# Editing a two-helix minibinder against DNA primase

The target is DNA primase from Alphaproteobacteria, possibly a single domain of it: MSGLYSGGQPDRLRRVDFAAINRAALRNALGVVRGLLPDGRLEGHEYAFRNPLRPDKRFGSAKVNILNGRWADFATGDGGGDLVSLAAFVSGLPQREAAIRLAQSLGVSPWA

The starting design is a 63-residue minibinder: NIEKILEKKLKKYQKKAEELYYELYSGINIDPNDVDTKILERELQEYREAIKILRKILKELKQ

Predicted structure:
Amino acid sequence: MSGLYSGGQPDRLRRVDFAAINRAALRNALGVVRGLLPDGRLEGHEYAFRNPLRPDKRFGSAKVNILNGRWADFATGDGGGDLVSLAAFVSGLPQREAAIRLAQSLGVSPWA
Amino acid sequence: NIEKILEKKLKKYQKKAEELYYELYSGINIDPNDVDTKILERELQEYREAIKILRKILKELKQ
């Protein structure tokens, strides 16, 4: 443990600023989606990807819009409204934890 | 048979979800507070949930 014992607030008690993280992610949306889903392909504003929870080889039913972060897999019914939710889906982590990891990768603070 | 009926429904719902996704998100601007946007997003969510249910039923029927 570093010198934060006496003065630091534990990370589990801090509020996550999901809106700020999603805004930061959208500023580099293509970089974020390529990092999460490296086998995807950009098709206009839609990044087509292979749903990691599907064991089939079919490509093209799963999309994330890089302008707004909305995503869906039309075959499975999976989907979400932002890049944090996509990160959580891909990693299998709770949304809070996925947001913190995404903020770290973007070099931004996750905290409100 | 019941599997074929459900598979046809699943394909219909998958197509509807795809159409709604592009109707909602292929446009230039999305106002998340717009009532019509919220209605269509709720409809999309309902189709996504229905797809999940149908896929689960079909998986169980094929065991």
């Amino acid at each position: 443990m570093s010198g934060l014992y006496s003065g630091g607030q534990p990370d589990r008690l801090r509020r996550v600023d999901f809106a700020a993280i999603n805004r930061a992610a959208l500023r580099n949306a293509l970089g974020v989606v390529r990092g999460l889903l490296p086998d995807g392909r950009l098709e206009g504003h839609e990044y087509a990807f292979r749903n990691p929870l599907r064991p089939d080889k079919r490509f093209g039913s799963a999309k994330v819009n890089i302008l707004n972060g909305r995503w869906a897999d039309f075959a499975t019914g999976d989907g979400g409204g932002d890049l944090v939710s996509l990160a959580a889906f891909v990693s299998g982590l709770p949304q809070r934890e996925a947001a913190i990891r995404l903020a770290q990768s973007l070099g931004v603070s996750p905290w409100a | 048979n019941i599997e074929k009926i459900l598979e046809k429904k699943l394909k219909k719902y998958q197509k509807k979800a795809e159409e709604l996704y592009y109707e909602l998100y292929s446009g230039i601007n999305i106002d998340p507070n717009d009532v019509d946007t919220k209605i269509l997003e709720r409809e999309l969510q309902e189709y996504r949930e229905a797809i999940k249910i149908l896929r689960k039923i079909l998986k169980e029927l094929k065991q």

The site combines target strand residues, including Glu46, Lys63, Asn65 and Arg70 through Ala72, with loops carrying Asn68 and Phe74 through Thr76, followed by Gly77. The binder presents two helices joined by a loop. All structures and outcomes here are computed, and none has been checked by experiment. Each design makes one edit to the reference, the best binder so far.

## 1. p.Pro32Tyr

Pro32, in the binder's loop, has no lasting contact with the target. Would p.Pro32Tyr be worth keeping?

Yes, predicted binding improves, and this design becomes the reference. Tyr32 lies against the target's Asn68 and Arg70 and hydrogen-bonds to Asn68. The gain probably comes from the ring covering surface that proline leaves unused.

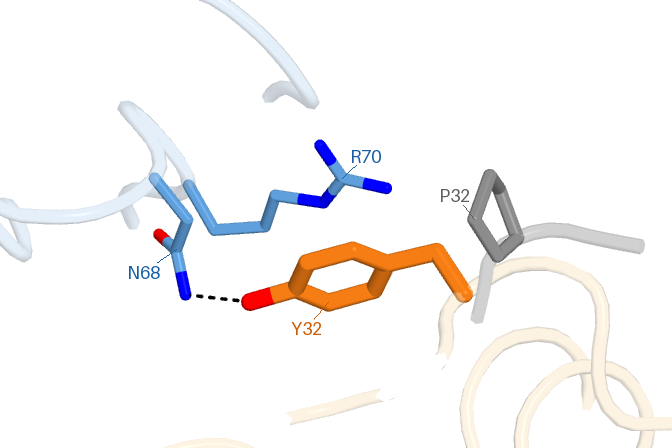
The p.Pro32Tyr edit beside target Asn68 and Arg70, with the old side chain gray, the new one orange and target residues blue. Each close-up shows one of several predicted models, with close polar atoms joined by dashes; only those that persist from model to model count as bonds in the text.

## 2. p.Tyr21Phe

Tyr21, on the first helix, nestles among the target's Glu46, Lys63, Trp71, Ala72 and Phe74, hydrogen-bonding to Glu46 and the backbones of Asn65 and Arg70. Is p.Tyr21Phe bad news for binding?

Yes, modelled binding suffers. Phe21 rests on target residues Arg70, Trp71, Ala72 and Phe74 but makes no hydrogen bonds. The binder's Tyr22 picks up a bond to Glu46, while its Tyr25 and Tyr32 each lose one. The missing hydroxyl seems to anchor a wider polar network.

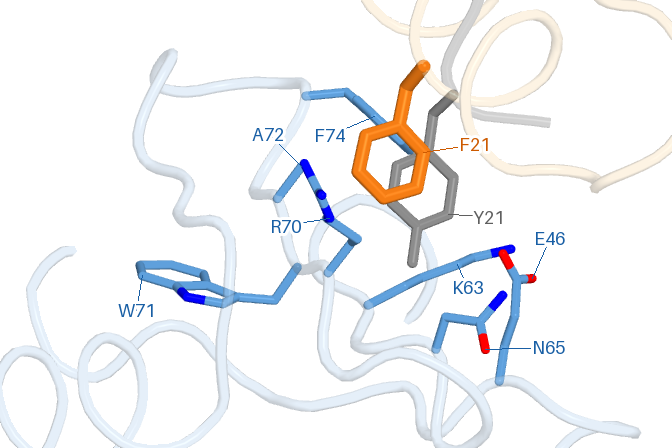
The p.Tyr21Phe edit among target Glu46, Lys63, Asn65, Arg70, Trp71, Ala72 and Phe74.

## 3. p.Asn29Glu

Asn29 is a binder loop residue that stays mostly clear of the target. What would you expect p.Asn29Glu to do to binding strength?

Probably nothing: the prediction is about the same, so the reference stays. Glu29 finds no regular partner either, and its charge presumably remains in solvent.

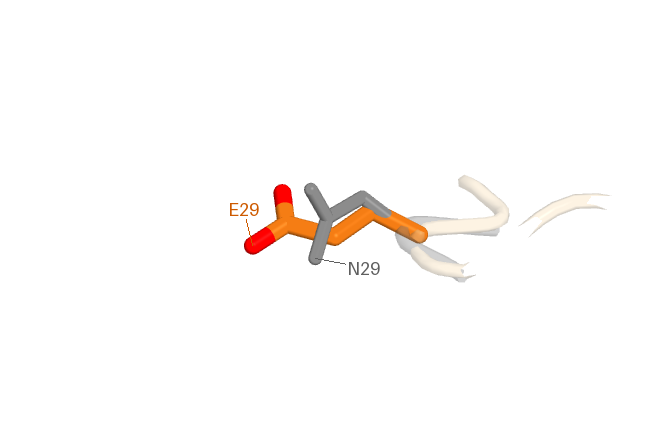
The p.Asn29Glu edit, with no target residue near enough to draw.

## 4. p.Tyr25Leu

Tyr25, on the first helix, leans on the target's Arg70 and hydrogen-bonds through its own backbone to Asn65. Would p.Tyr25Leu loosen the binder's hold?

No, the computed hold is essentially unchanged, and the reference stays. Leu25 touches Asn65 and Arg70 without the hydrogen bond. The binder's Tyr21 and Leu24 now meet Arg70 too, although Tyr21 loses its packing against Glu46 and Lys63. These and other shifts appear to cancel out.

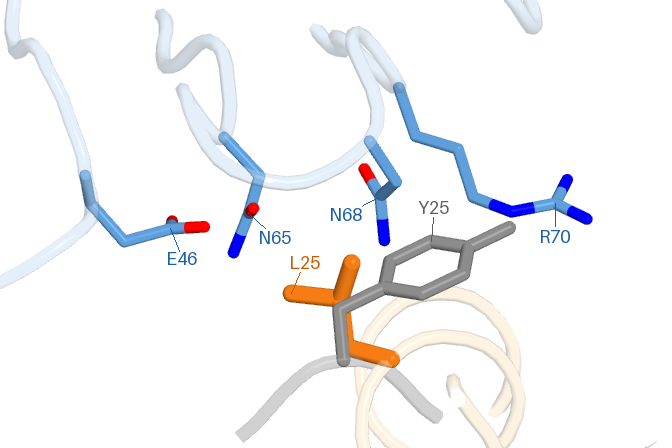
The p.Tyr25Leu edit near target Glu46, Asn65, Asn68 and Arg70.

## 5. p.Arg55Glu

Arg55, on the second helix, rests against the target's Thr76. Is binding preserved with p.Arg55Glu?

No, predicted binding is greatly reduced. Glu55 leaves Thr76 and forms a salt bridge with the target's Arg54. The binder's Arg48 also trades a backbone partner on the target, Gly79, for Trp71. This may reflect a less favorable seating of the helix, for which a new salt bridge cannot compensate.

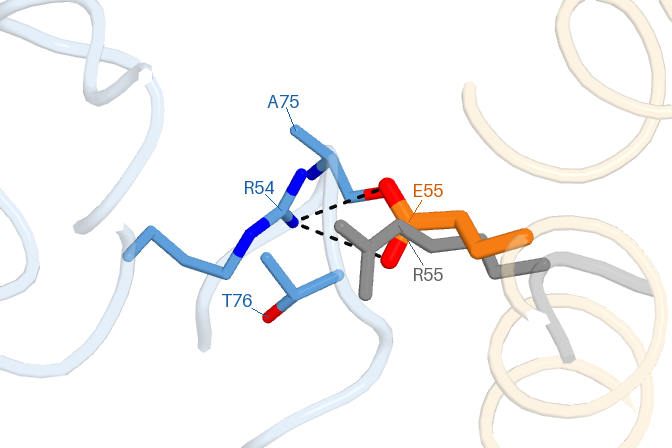
The p.Arg55Glu edit with target Arg54, Ala75 and Thr76.

## 6. p.Glu41Ile

Glu41, on the second helix, forms a salt bridge with the target's Arg70. Would adopting p.Glu41Ile help binding?

No, computed binding declines sharply. Ile41 makes no sustained contact, the binder's Tyr32 lets go of target Asn68, and its Arg48 loses the bond to Gly79. Isoleucine cannot balance Arg70's charge, and the salt bridge probably helps position the neighboring contacts as well.

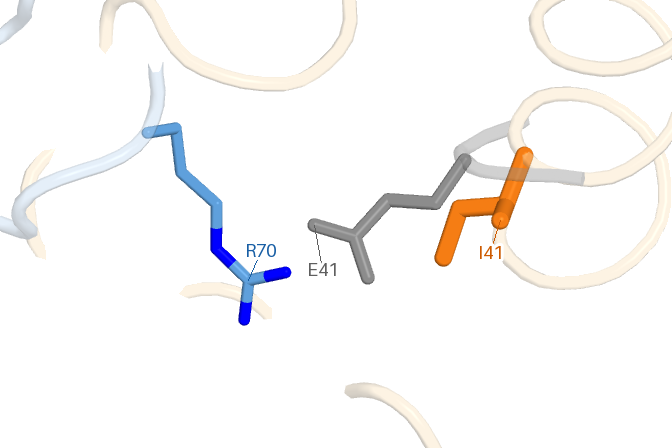
The p.Glu41Ile edit opposite target Arg70.

## 7. p.Gln14Tyr

Gln14, on the first helix, touches the target's Phe74 and Ala75 and hydrogen-bonds to the Ala75 backbone. Does p.Gln14Tyr spell trouble?

Yes, predicted binding suffers badly. The binder no longer has a reliable placement, so its contacts cannot be read. One possibility is that a bulky, rigid ring cannot fit where flexible glutamine brings its amide to the target backbone.

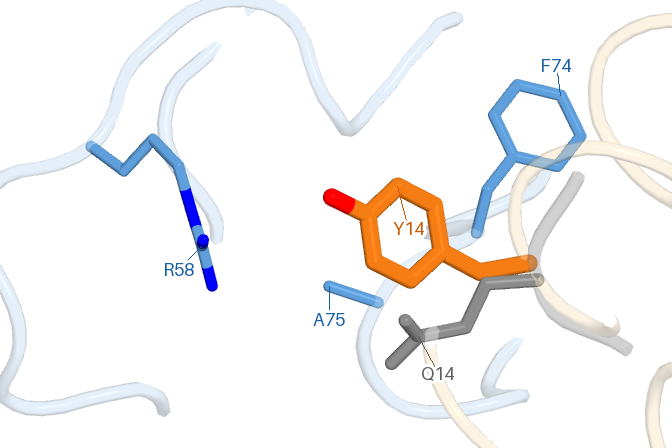
The p.Gln14Tyr edit near target Arg58, Phe74 and Ala75.

## 8. p.Tyr21Arg

The reference's Tyr21 combines ring packing around target Trp71, Ala72 and Phe74 with hydrogen bonds to Glu46 and the target backbone. What effect should we expect from p.Tyr21Arg?

It probably weakens binding a great deal, and the predicted complex is too uncertain to interpret. Arginine could in principle pair with Glu46, but it lacks the ring and would bring positive charge near the target's Lys63 and Arg70. Together with the phenylalanine design, this suggests that both ring and hydroxyl matter.

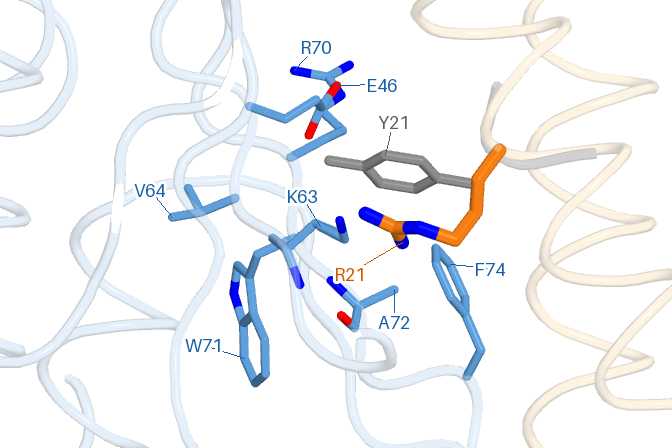
The p.Tyr21Arg variant laid onto the earlier design's pose, with target Glu46, Lys63, Val64, Arg70, Trp71, Ala72 and Phe74.

## 9. p.Ile30Gln

Ile30, in the binder's loop, only grazes the target's Asn68. Would you expect p.Ile30Gln to loosen the grip?

Yes, the modelled grip loosens considerably. Gln30 has no stable target contact, and the binder's Tyr32 comes away from both Asn68 and Arg70. The effect looks indirect: hydrophobic isoleucine may hold the loop in the shape that presents the ring at 32.

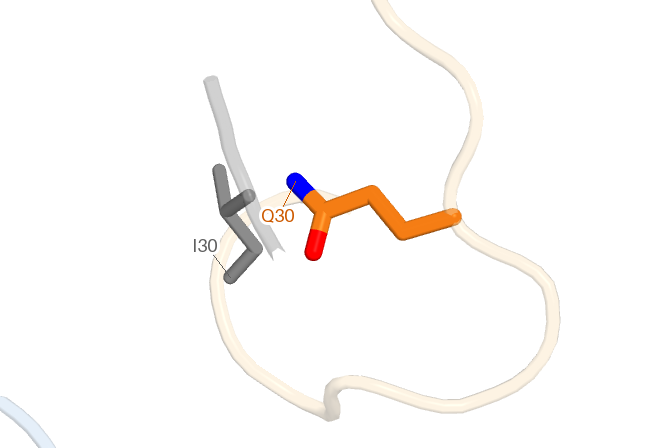
The p.Ile30Gln edit, with the old binder laid onto the new pose and no target residue close enough to show.

## 10. p.Arg48Lys

Arg48, on the second helix, lies over the target's Gly77 and Gly79 and hydrogen-bonds to both backbones. Does binding survive p.Arg48Lys intact?

No, it is predicted to fall steeply. Lys48 touches both glycines but bonds to neither, and the binder's Tyr22 slips off target Phe74. Lysine probably pays the cost of bringing a charge against this surface without the hydrogen bonds that repay it.

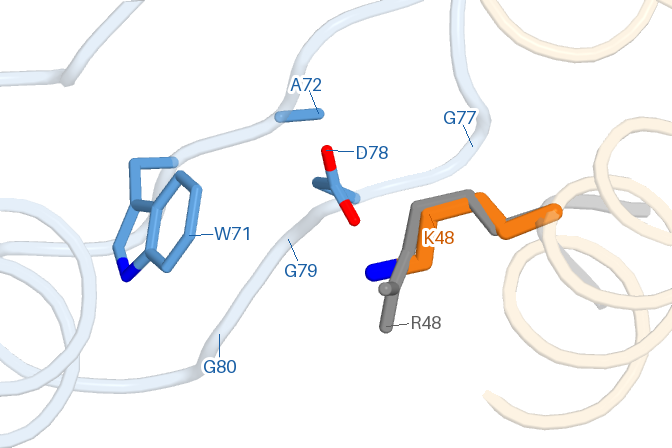
The p.Arg48Lys edit beside target Trp71, Ala72 and Gly77 through Gly80.

## 11. p.Ile51Asn

Ile51, on the second helix, sits against the target's Thr76 and Gly77. Is p.Ile51Asn an edit to keep?

No, computed binding declines. Asn51 merely brushes Phe74, Thr76 and Gly77 on the target. Glycine leaves its backbone open to close approach, and a branched hydrocarbon likely covers this spot better than a polar amide.

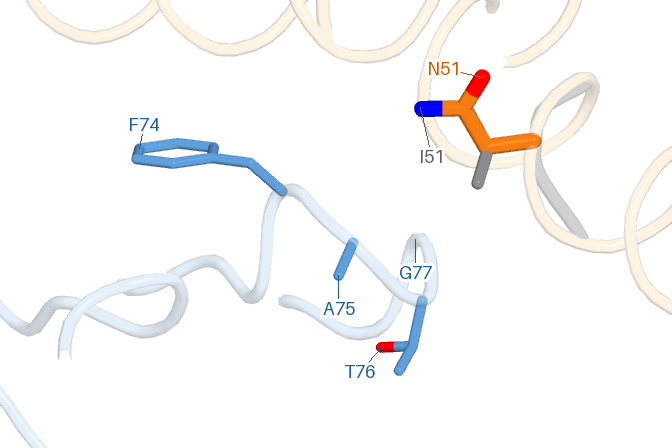
The p.Ile51Asn edit facing target Phe74, Ala75, Thr76 and Gly77.

## 12. p.Arg55Lys

The reference still has Arg55 against the target's Thr76. Is p.Arg55Lys bad news?

Yes, predicted binding suffers heavily, although Lys55 keeps both the charge and the Thr76 contact. As with glutamate here, the binder's Arg48 switches from target Gly79 to Trp71, and this time its Tyr32 also loses packing against Asn68. Something specific to arginine seems to matter, but the contacts do not explain so large a drop.

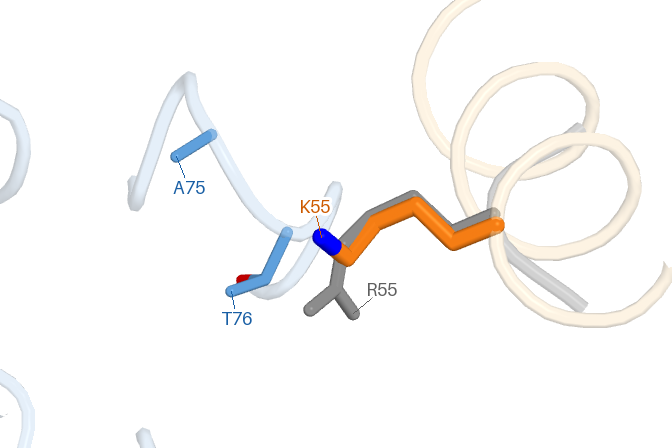
The p.Arg55Lys edit next to target Ala75 and Thr76.

## 13. p.Arg48Met

The binder's Arg48 covers target Gly77 and Gly79, with hydrogen bonds to their backbones. What is p.Arg48Met likely to do to binding?

Strengthen it, according to the prediction, and this design becomes the reference. Met48 gives up the hydrogen bonds and settles against the target's Ala72, Phe74 and Gly77. The binder's Tyr22 loses Phe74, as it does with lysine at 48, so that loss is unlikely to be decisive. Methionine probably succeeds by reaching a nonpolar patch with no charge to bury.

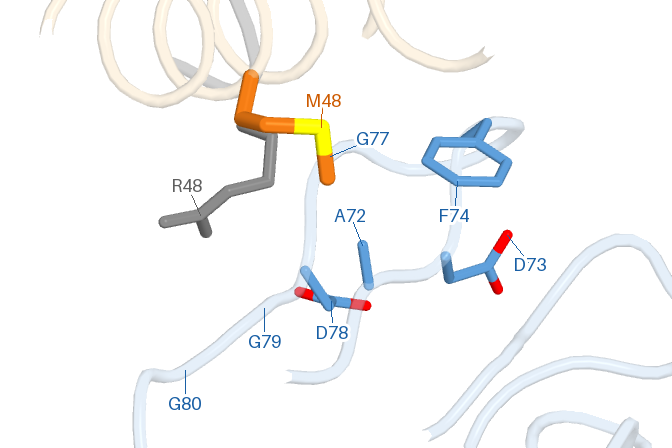
The p.Arg48Met edit with target Ala72, Asp73, Phe74 and Gly77 through Gly80.

## 14. p.Tyr32Phe

The binder's Tyr32 lies along target Asn68 and Arg70 and hydrogen-bonds to Asn68. Would p.Tyr32Phe slacken the hold?

No, the modelled hold tightens, making this the new reference. Phe32 keeps both packing contacts without the hydrogen bond, which suggests that the ring is the useful part. The contacts do not show why removing the hydroxyl helps, though it may cost more to strip of water than its bond returns.

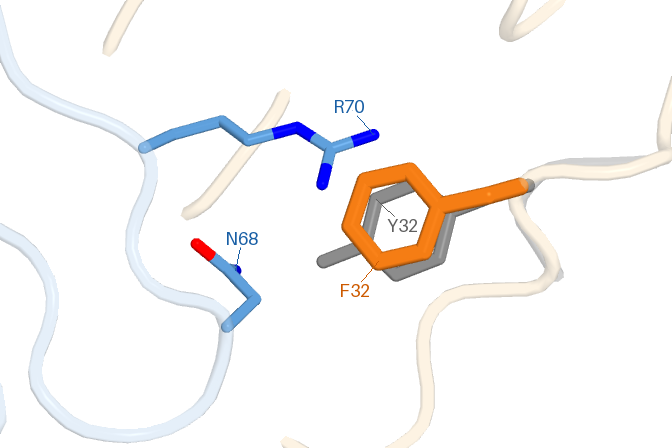
The p.Tyr32Phe edit against target Asn68 and Arg70.

## 15. p.Ile51Ser

The binder's Ile51 covers target Thr76 and Gly77, one helical turn from Met48. Is binding maintained with p.Ile51Ser?

No, predicted binding is reduced. Ser51 makes no persistent contact, and the binder's Gln14 loses target Phe74, although its Lys52 gains a salt bridge to Asp78. Like asparagine, serine appears too small and polar to replace isoleucine's packing.

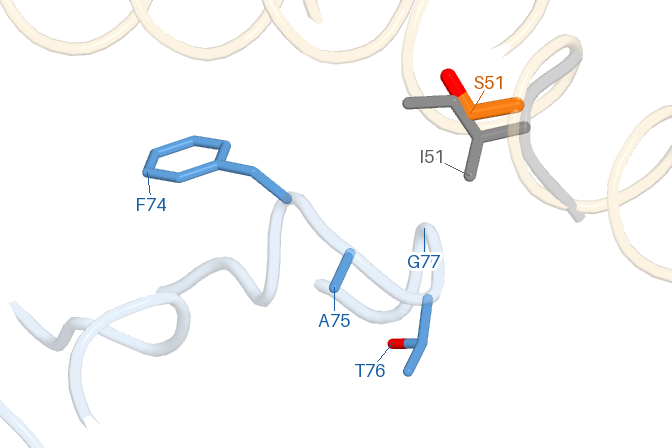
The p.Ile51Ser edit opposite target Phe74, Ala75, Thr76 and Gly77.

## 16. p.Glu18Val

Glu18, on the first helix, lies against the target's Phe74. Would p.Glu18Val be worth adopting?

No, computed binding declines. Val18 still touches Phe74, but the binder's Gln14 loses its packing on Phe74 and Ala75, while its Lys52 gains a salt bridge to target Asp78. Short, branched valine suits a helix less well and may disturb the fit one turn away.

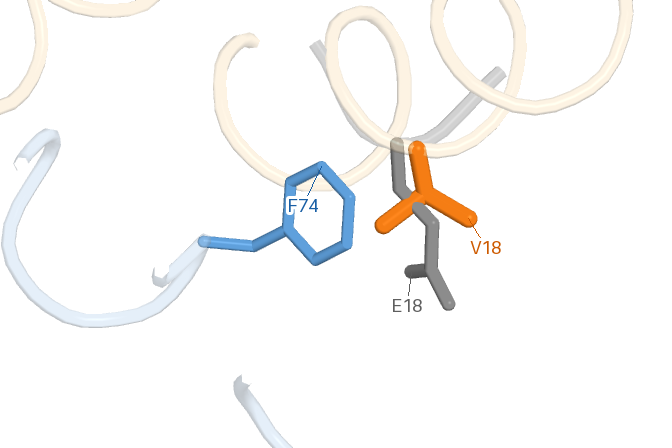
The p.Glu18Val edit beside target Phe74.

## What this target wants

The best binder is design 14, which carries p.Pro32Phe/p.Arg48Met and is predicted to bind far better than the start, with a confidently modelled interface: NIEKILEKKLKKYQKKAEELYYELYSGINIDFNDVDTKILERELQEYMEAIKILRKILKELKQ

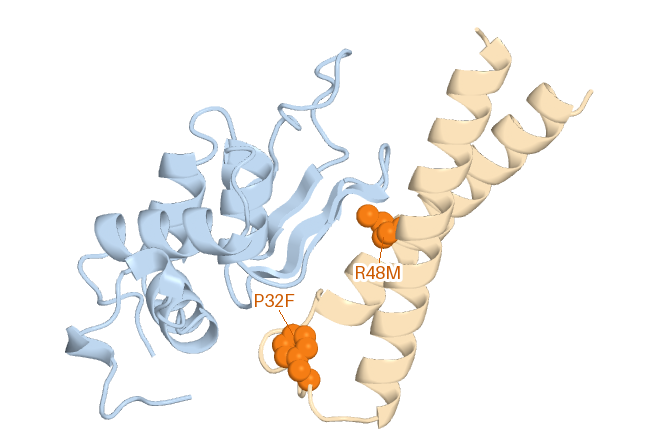
The whole final complex, with the target pale blue, the binder pale orange and side chains that differ from the start as orange spheres.

On the binder's first helix, the predictions favor tyrosine at 21, supplying both a ring and a hydroxyl, with Gln14 and Glu18 against the target's Phe74. In the binder's loop, they favor an aromatic ring at 32 over target Asn68 and Arg70, preferably phenylalanine, and the hydrophobic Ile30, probably as support. Binder positions 25 and 29 tolerate the one alternative tried at each.

On the second helix, they favor acidic Glu41 opposite the target's Arg70, nonpolar Met48 and Ile51 over the surface around target Gly77, and Arg55 at target Thr76. They argue against a bulky ring at binder position 14, valine at 18, small polar residues at 51 and removing the acid at 41. Nor is matching charge enough: lysine is predicted to be a poor substitute for arginine at both 48 and 55.